Scientist: The target is Elongation factor 1-beta, with this sequence: MSQGSVATTFKIMPDSVETDLDQLEKEIKEKIKPSKLERIPIAFGLNAIVIVKVIDEKEGELDRITEEIKSIPGVREAEITNVARSW

The starting minibinder is: GLLDIDLNSENISEEDFDRYAAAVIIDFFGGYSERAARRLARYAVELNGGLSRVERRFIARWMAENPEAFRRRLRAWRRRHPDEVRRIRRDQ

Co-folded model of the target and the binder:
Amino acid sequence: MSQGSVATTFKIMPDSVETDLDQLEKEIKEKIKPSKLERIPIAFGLNAIVIVKVIDEKEGELDRITEEIKSIPGVREAEITNVARSW
Amino acid sequence: GLLDIDLNSENISEEDFDRYAAAVIIDFFGGYSERAARRLARYAVELNGGLSRVERRFIARWMAENPEAFRRRLRAWRRRHPDEVRRIRRDQ
């Protein structure tokens, strides 16, 4: 069925500007195990978290990982911003 | 709110976000024309490469839900960018 994988970039918006980003990043690392994680500024001194996760190209897998990210306490939004094949 | 913009919308247009951000800046700080407040907001956004639809929604909701925290952050941000803030005020 699926034979490849995609490097998927997620932009993750914290629940509030008061959210403990150090703790949130730790939970993302533990639960999602992304290949890359960085904190980026977005405007007015507010920050988001960008991760890259290599995900198998099979039906429903991107949706499953997206929902897993959104289930982490402290995450308000998660948006896929790039998908690139990584065969 | 400061304007007739649905800040609970899932999708806030770039134009509506700019108008809201400018209105908040005028209300909180005073001394800015609408044009100058929009320039300050755009400067802060462009330093970070622009805003996605999700980012606009997150920031707009945060401004509406926690305005005092936003005012503190914006005040601190302005202190870190004094030359551009002064230029915008001078040119308005």
């Amino acid at each position: 069925m699926s034979q490849g994988s995609v490097a998927t970039t997620f932009k993750i918006m914290p629940d509030s500007v008061e959210t403990d980003l150090d703790q949130l990043e730790k939970e993302i690392k533990e639960k999602i195990k992304p290949s890359k994680l960085e904190r980026i500024p977005i405007a007015f001194g507010l920050n988001a978290i960008v991760i890259v996760k290599v995900i198998d190209e099979k039906e429903g897998e991107l949706d499953r990982i997206t929902e897993e990210i959104k289930s982490i306490p402290g995450v308000r939004e998660a948006e896929i911003t790039n998908v690139a094949r990584s065969w | 709110g400061l304007l007739d913009i649905d800040l609970n919308s899932e999708n806030i247009s770039e134009e509506d976000f700019d108008r809201y951000a400018a209105a908040v800046i005028i209300d909180f700080f005073g001394g800015y024309s609408e044009r100058a407040a929009r320039r300050l907001a755009r400067y802060a956004v462009e330093l970070n490469g622009g805003l996605s639809r999700v980012e606009r929604r997150f920031i707009a909701r945060w401004m509406a839900e926690n305005p005092e925290a936003f005012r503190r952050r914006l005040r601190a941000w302005r202190r870190r960018h004094p030359d551009e803030v002064r230029r915008i005020r001078r040119d308005q």

Colleague: All the structures and binding effects here are computed rather than measured, so they may be mistaken.

Scientist: What does Ala69Tyr do in the binder's fourth helix?

Colleague: The starting design has no reliable position on the target, so Ala69 has no assignable partners. Predicted affinity decreases with tyrosine. This variant cannot be placed reliably either, so contacts offer no explanation.

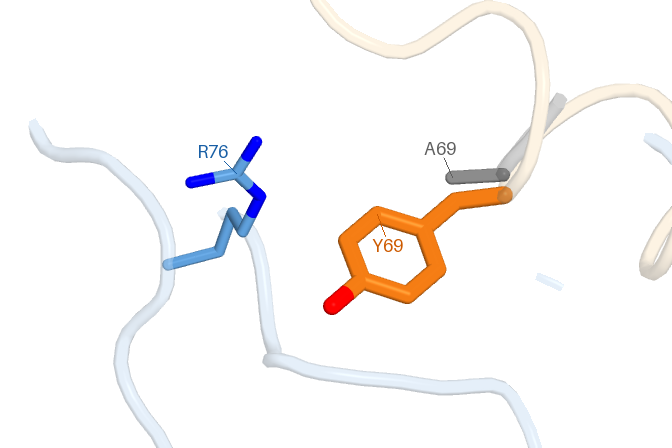
Ala69Tyr near target Arg76, with the old binder laid onto the new pose, the old side chain gray, the new one orange and the target blue. In every panel, a dashed line is a polar contact in that particular model; the description keeps to bonds found in a majority of the models.

Scientist: And Trp62Lys, in the third helix?

Colleague: What the tryptophan touches in the starting design is equally uncertain. Computed binding goes down, and the placement stays unresolved. Trading a broad aromatic ring for a flexible, charged chain might remove useful packing surface, but that is an inference from chemistry alone.

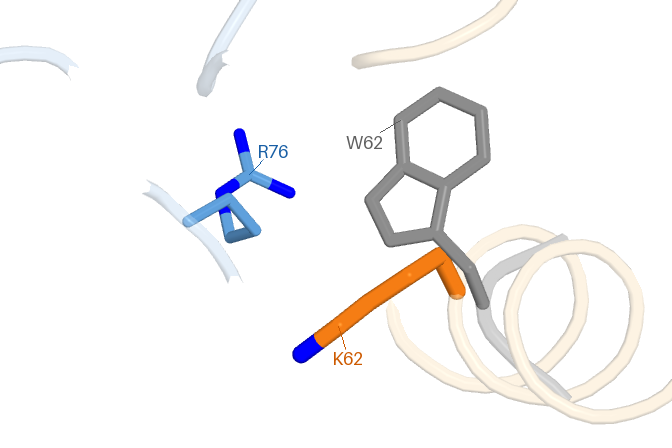
Trp62Lys near target Arg76, with the old binder laid onto the new pose.

Scientist: What about Glu55Tyr, in the same helix?

Colleague: This glutamate has no dependable contacts to describe. Predicted binding is reduced. The mutation exchanges a negative charge for a ring, but without a settled pose I cannot say which change matters.

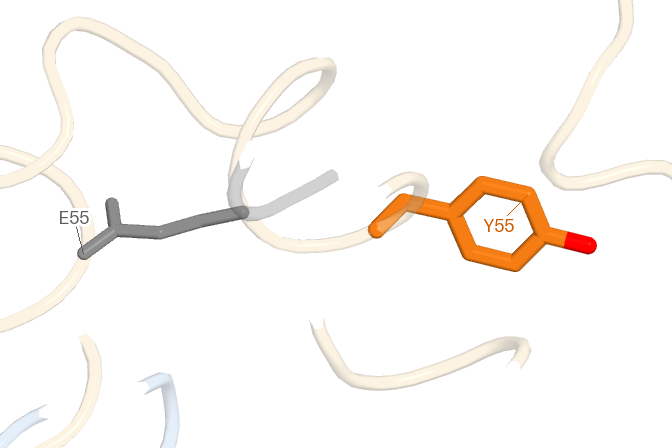
Glu55Tyr, with the old binder overlaid on the new pose and no target residue close enough to draw.

Scientist: Suppose we take Ser52Lys + Ala69Tyr together.

Colleague: Binder Ser52 lies in a loop and Ala69 in the fourth helix, both without clear partners. The pair decreases predicted affinity, and the docking remains uncertain. Ala69Tyr is unfavorable alone, and the lysine does not rescue it.

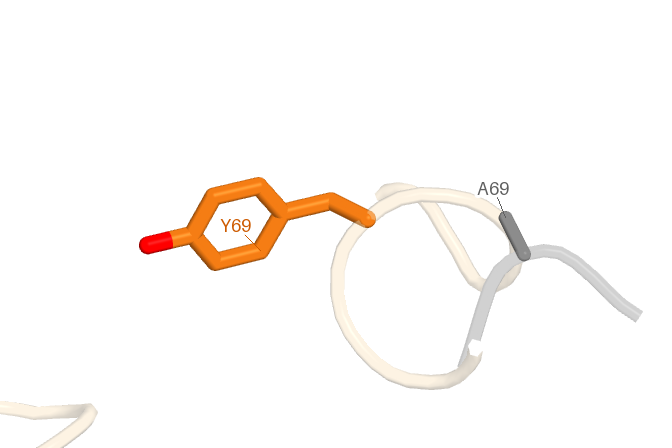
Ala69Tyr in the double variant, with the old binder overlaid on the new pose and no target residue close enough to draw.

Scientist: How does Leu74Val fare?

Colleague: Binder Leu74 is in the fourth helix, its contacts again unknown. Computed binding goes down, with no trustworthy pose to explain it. Valine is shorter and less suited to helices, and either property could contribute. The starting design remains the parent sequence.

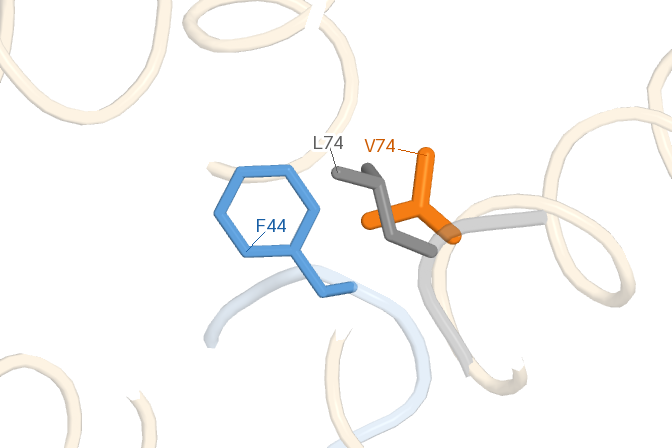
Leu74Val shown with target Phe44.

Scientist: What happens with Phe58Val?

Colleague: Binder Phe58 belongs to the third helix and has no assignable partners. Predicted affinity increases greatly. The binder now takes a well-defined position, with Val58 resting against target Met13, Arg76 and Glu77. A compact hydrophobic side chain probably fits against these strands where the large ring keeps the helix from settling. This variant becomes the parent sequence.

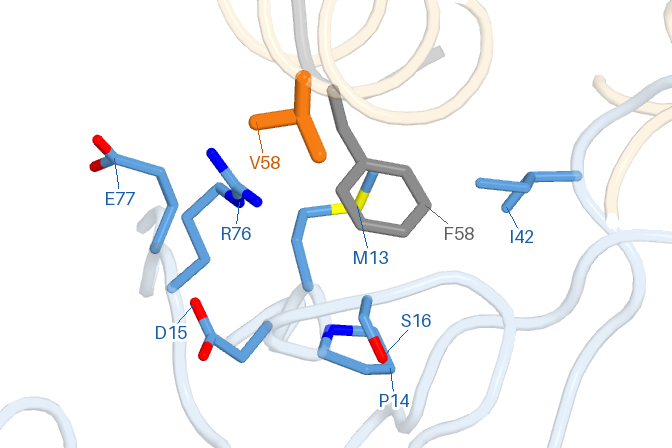
Phe58Val among target residues including Met13, Arg76 and Glu77.

Scientist: On that background, what does Val45Ala + Val54Ala do?

Colleague: Binder Val45, in the second helix, grazes target Ile42 and Ala43, while Val54, in the third, lies against target Glu77 and Glu79. Predicted binding is essentially unchanged, so the parent sequence stays. Both alanines make only glancing contact. Binder Asn48, Leu51 and Ile59 gain packing, while binder Ala21 and Ala41 lose packing on target Phe44 and binder Ala44 loses its backbone hydrogen bond there. The gains and losses may cancel.

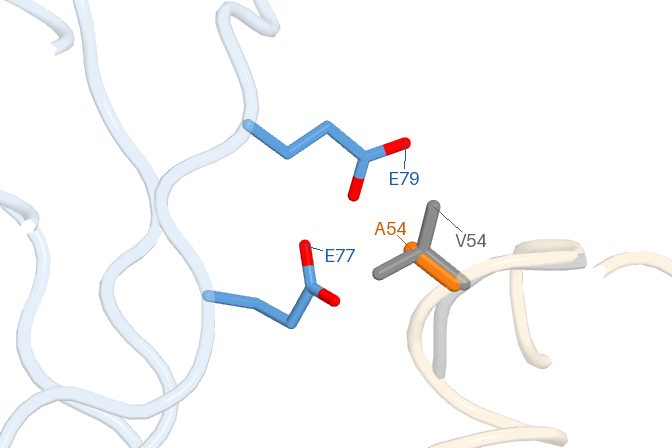
Val54Ala shown with target Glu77 and Glu79.

Scientist: What about Trp77Asn?

Colleague: This tryptophan, in the binder's fourth helix, covers Phe44 and Gly45 in a target loop. Computed binding goes down sharply, and the binder no longer has a dependable position. A small polar amide probably cannot replace the broad ring against that hydrophobic loop.

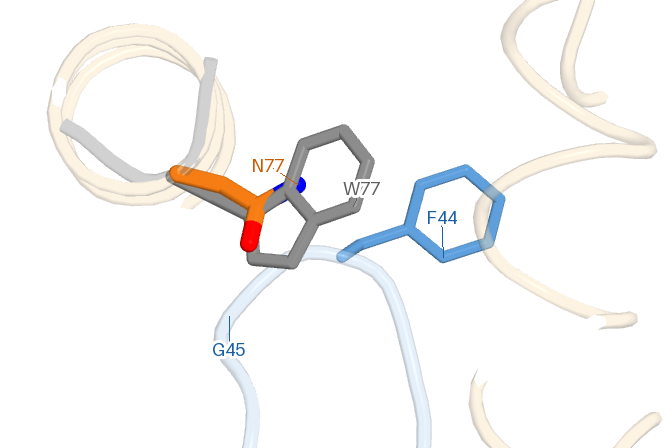
Trp77Asn beside target Phe44 and Gly45.

Scientist: And Trp77Thr?

Colleague: It replaces the same ring over target Phe44 and Gly45. Predicted binding is greatly reduced here too, and the pose becomes uncertain. Threonine offers a methyl group but little reach. Together, the two variants suggest that this position needs a large nonpolar surface.

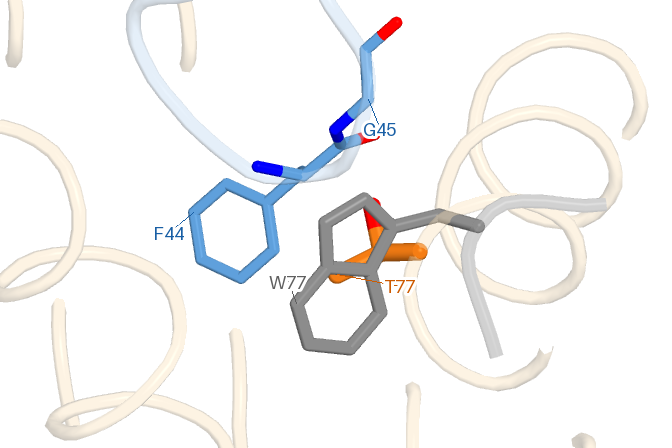
Trp77Thr beside target Phe44 and Gly45.

Scientist: What does Glu55Trp do?

Colleague: In the current parent sequence, Glu55 forms a salt bridge with target Lys11 and leans on target Met13, though it also sits near the negative target Glu79. Predicted affinity decreases steeply, leaving no reliable placement. Losing the charge pair while adding bulk is a plausible cause, and it fits the unfavorable result for tyrosine here.

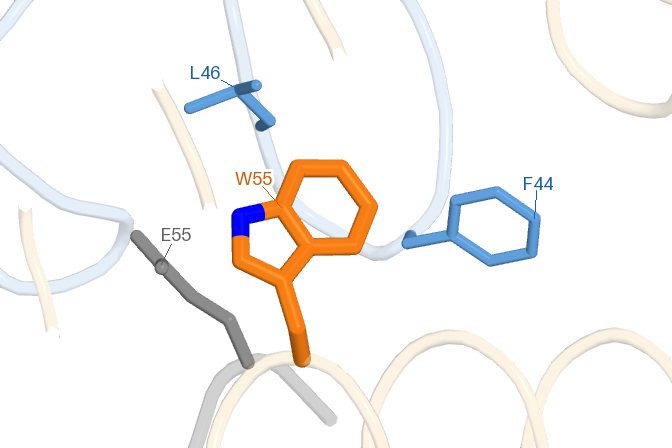
Glu55Trp with target Phe44 and Leu46, the old binder laid onto the new pose.

Scientist: How about Ala44Phe, in the binder's second helix?

Colleague: The alanine sits against target Phe44, and their backbones share a hydrogen bond. Computed binding goes down a long way. The new ring touches target Ala43 and Phe44, but that bond disappears. Binder Glu46 also loses its packing on target Pro41 and its backbone bond to target Ile42, and binder Leu47 leaves Ile42. The extra bulk seems to displace the neighboring stretch.

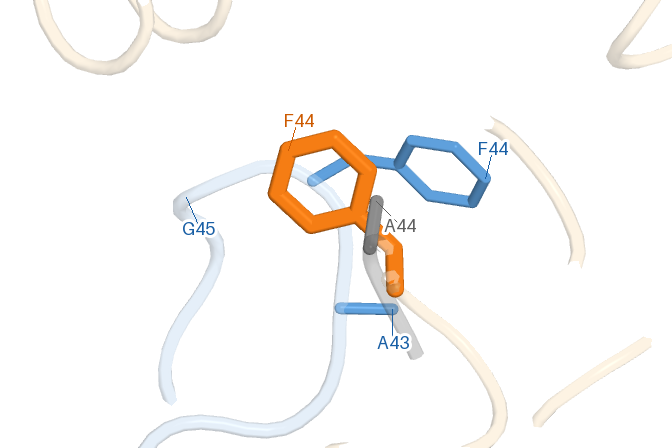
Binder Ala44Phe with target Ala43, Phe44 and Gly45.

Scientist: And Leu47Trp, further along that helix?

Colleague: The leucine rests on target Ile42. With tryptophan, predicted binding is strongly reduced. The ring contacts target Pro41 instead, while binder Glu46 loses Pro41 and binder Ala21 loses target Phe44. Binder Ile59 gains target Leu46, apparently too little to compensate. The larger side chain probably cannot occupy the leucine's place.

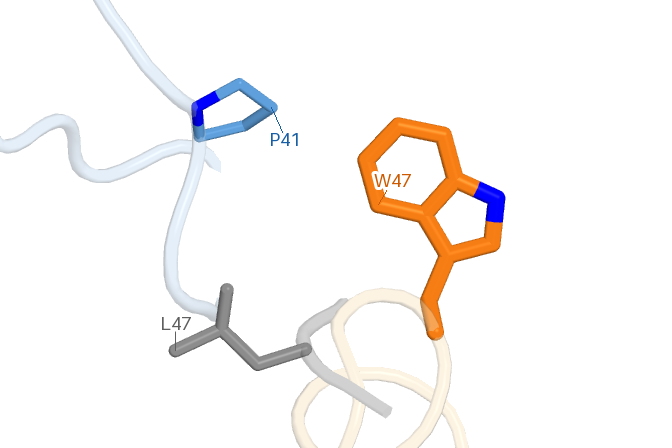
Leu47Trp near target Pro41, with the old binder laid onto the new pose.

Scientist: What happens with Glu46Pro?

Colleague: Binder Glu46, also in the second helix, touches target Pro41 and Ile42 and makes a backbone hydrogen bond with the latter. There is a large decrease in predicted affinity, and the pose is no longer well defined. Proline lacks an amide hydrogen and restricts the backbone, so it may distort this segment and its hydrogen bonding.

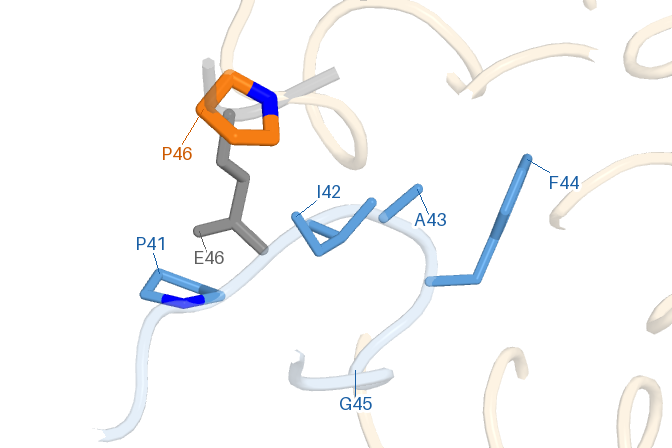
Glu46Pro alongside the target stretch from Pro41 to Gly45.

Scientist: What does Asn66His do?

Colleague: Binder Asn66, in the loop after the third helix, hydrogen bonds to target Glu18. Computed binding goes down. Histidine instead bonds to target Ser16 and touches Val17. Binder Ala69 loses its contact with that valine, while binder Ile59 gains target Leu46. The ring may disturb the local fit, though the contacts do not clearly explain the decline.

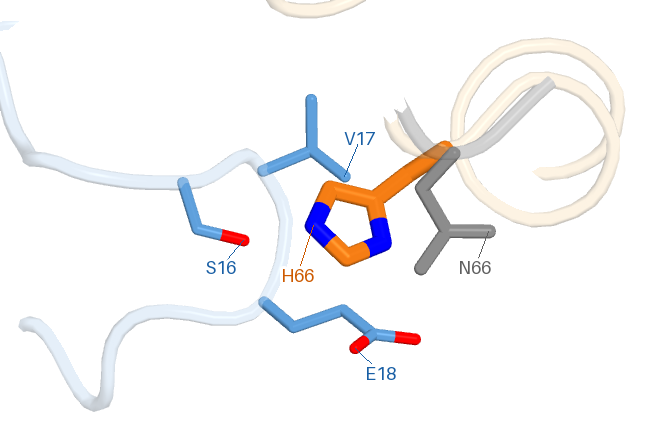
Asn66His with target Ser16, Val17 and Glu18.

Scientist: And Asn66Glu?

Colleague: Again we start from the asparagine's hydrogen bond to target Glu18. Predicted binding is improved, and this becomes the parent sequence. Glutamate nestles against target Ser16 and Val17, hydrogen bonding to the serine and to the valine's backbone. Histidine also reaches Ser16, so the backbone bond is a likelier explanation, along with binder Ala69 keeping its contact. These apparently outweigh the nearby negative charge of target Glu18 and the loss of binder Ala21's packing on target Phe44.

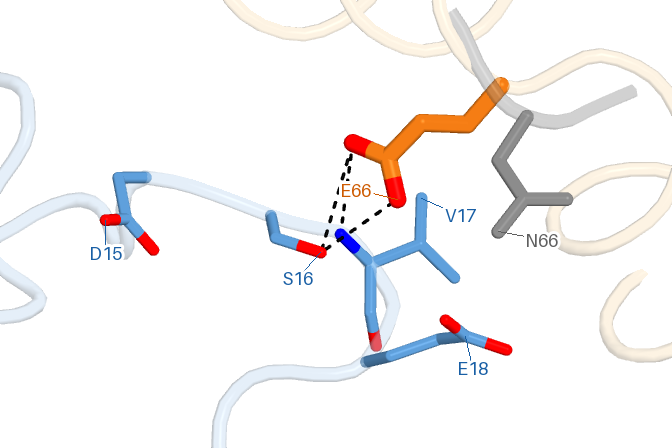
Asn66Glu with target Asp15, Ser16, Val17 and Glu18.

Scientist: How does Ala41Val + Arg73Gly fare?

Colleague: Binder Ala41, in the second helix, touches target Phe44. Binder Arg73, in the fourth, lies against target Val17 and Leu46 and hydrogen bonds to the valine's backbone. Predicted affinity increases, and both mutations join the parent sequence.

Val41 keeps the contact with target Phe44, which Gly73 only brushes. Binder Val45 now packs there too, and binder Asn48 meets target Pro41 and Ile42. Meanwhile, binder Ala44 and Glu46 lose their backbone bonds to the target, and Glu46 leaves target Pro41. Better side-chain packing may repay those losses, but neither mutation can be credited separately.

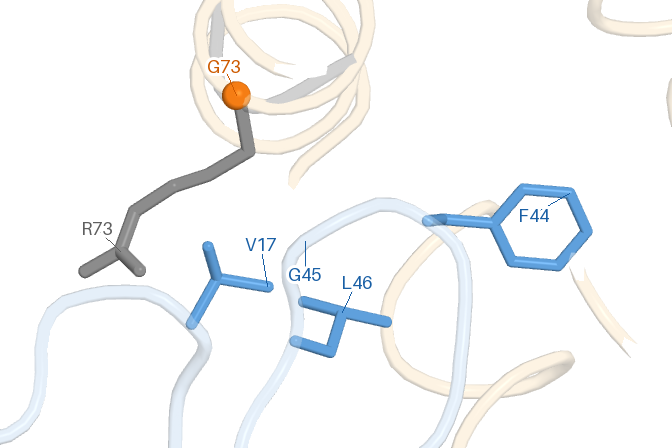
Arg73Gly with target Val17, Phe44, Gly45 and Leu46.

Scientist: What about Trp62Gln + Glu66Asn?

Colleague: Binder Trp62 now spans target Met13 through Val17 as well as Leu46, and hydrogen bonds to the backbone of target Asp15. Binder Glu66 holds target Ser16 and Val17. Computed binding goes down sharply, so the pair is not kept.

Gln62 bonds to the backbones of target Pro14 and Asp15 but packs only against Asp15 and Leu46, and Asn66 finds no lasting partner. Binder Glu55 loses packing on target Lys11 and gains Ile42, while binder Ile59 loses target Ile42 and Phe44. Removing the broad ring probably hurts, but this variant also undoes a favorable mutation, so their shares are unclear.

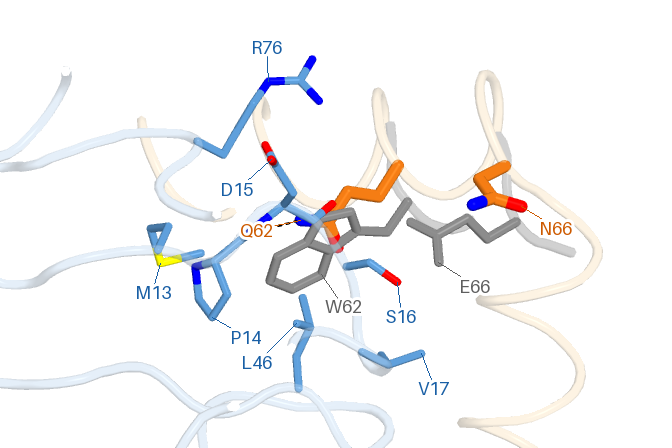
Trp62Gln + Glu66Asn with target Met13 through Val17, Leu46 and Arg76.

Scientist: Which design ranks highest overall?

Colleague: The one carrying Ala41Val + Phe58Val + Asn66Glu + Arg73Gly, whose predicted binding is greatly improved over the start. Its sequence is: GLLDIDLNSENISEEDFDRYAAAVIIDFFGGYSERAARRLVRYAVELNGGLSRVERRVIARWMAEEPEAFRRGLRAWRRRHPDEVRRIRRDQ

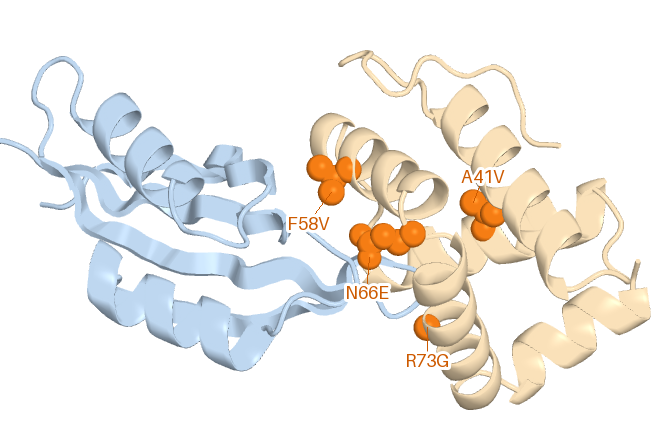
The whole final complex, with the target pale blue, the binder pale orange and side chains that differ from the start as orange spheres.

Scientist: So what does this target want from a binder?

Colleague: The predictions favor hydrophobic cover around target Phe44, supplied by binder Phe17, Val41, Ala44, Val45, Ile59, Phe70, Leu74 and Trp77. Size matters by position: the binder does best with a large ring at 77, a small side chain at 44, and leucine rather than tryptophan at nearby 47. Valine at 41 and glycine at 73 are supported only as a pair.

Against the target's strands, they favor a compact hydrophobic residue at binder position 58 and glutamate at 55 to pair with target Lys11. Binder Arg57, Glu65 and Arg72 form modelled salt bridges with target Glu77, Arg76 and Glu18, respectively, though no variant tests them. Along the target loop from Asp15 to Glu18, the preference is for binder Trp62 and Glu66, each combining packing with a hydrogen bond to the target's backbone.

The binder changes to avoid, on these predictions, are aromatic rings at 44, 47, 55 and 58, proline at 46, histidine at 66, and small polar residues at 77. Replacing Trp62 with a polar side chain also looks unfavorable, though that evidence is less direct.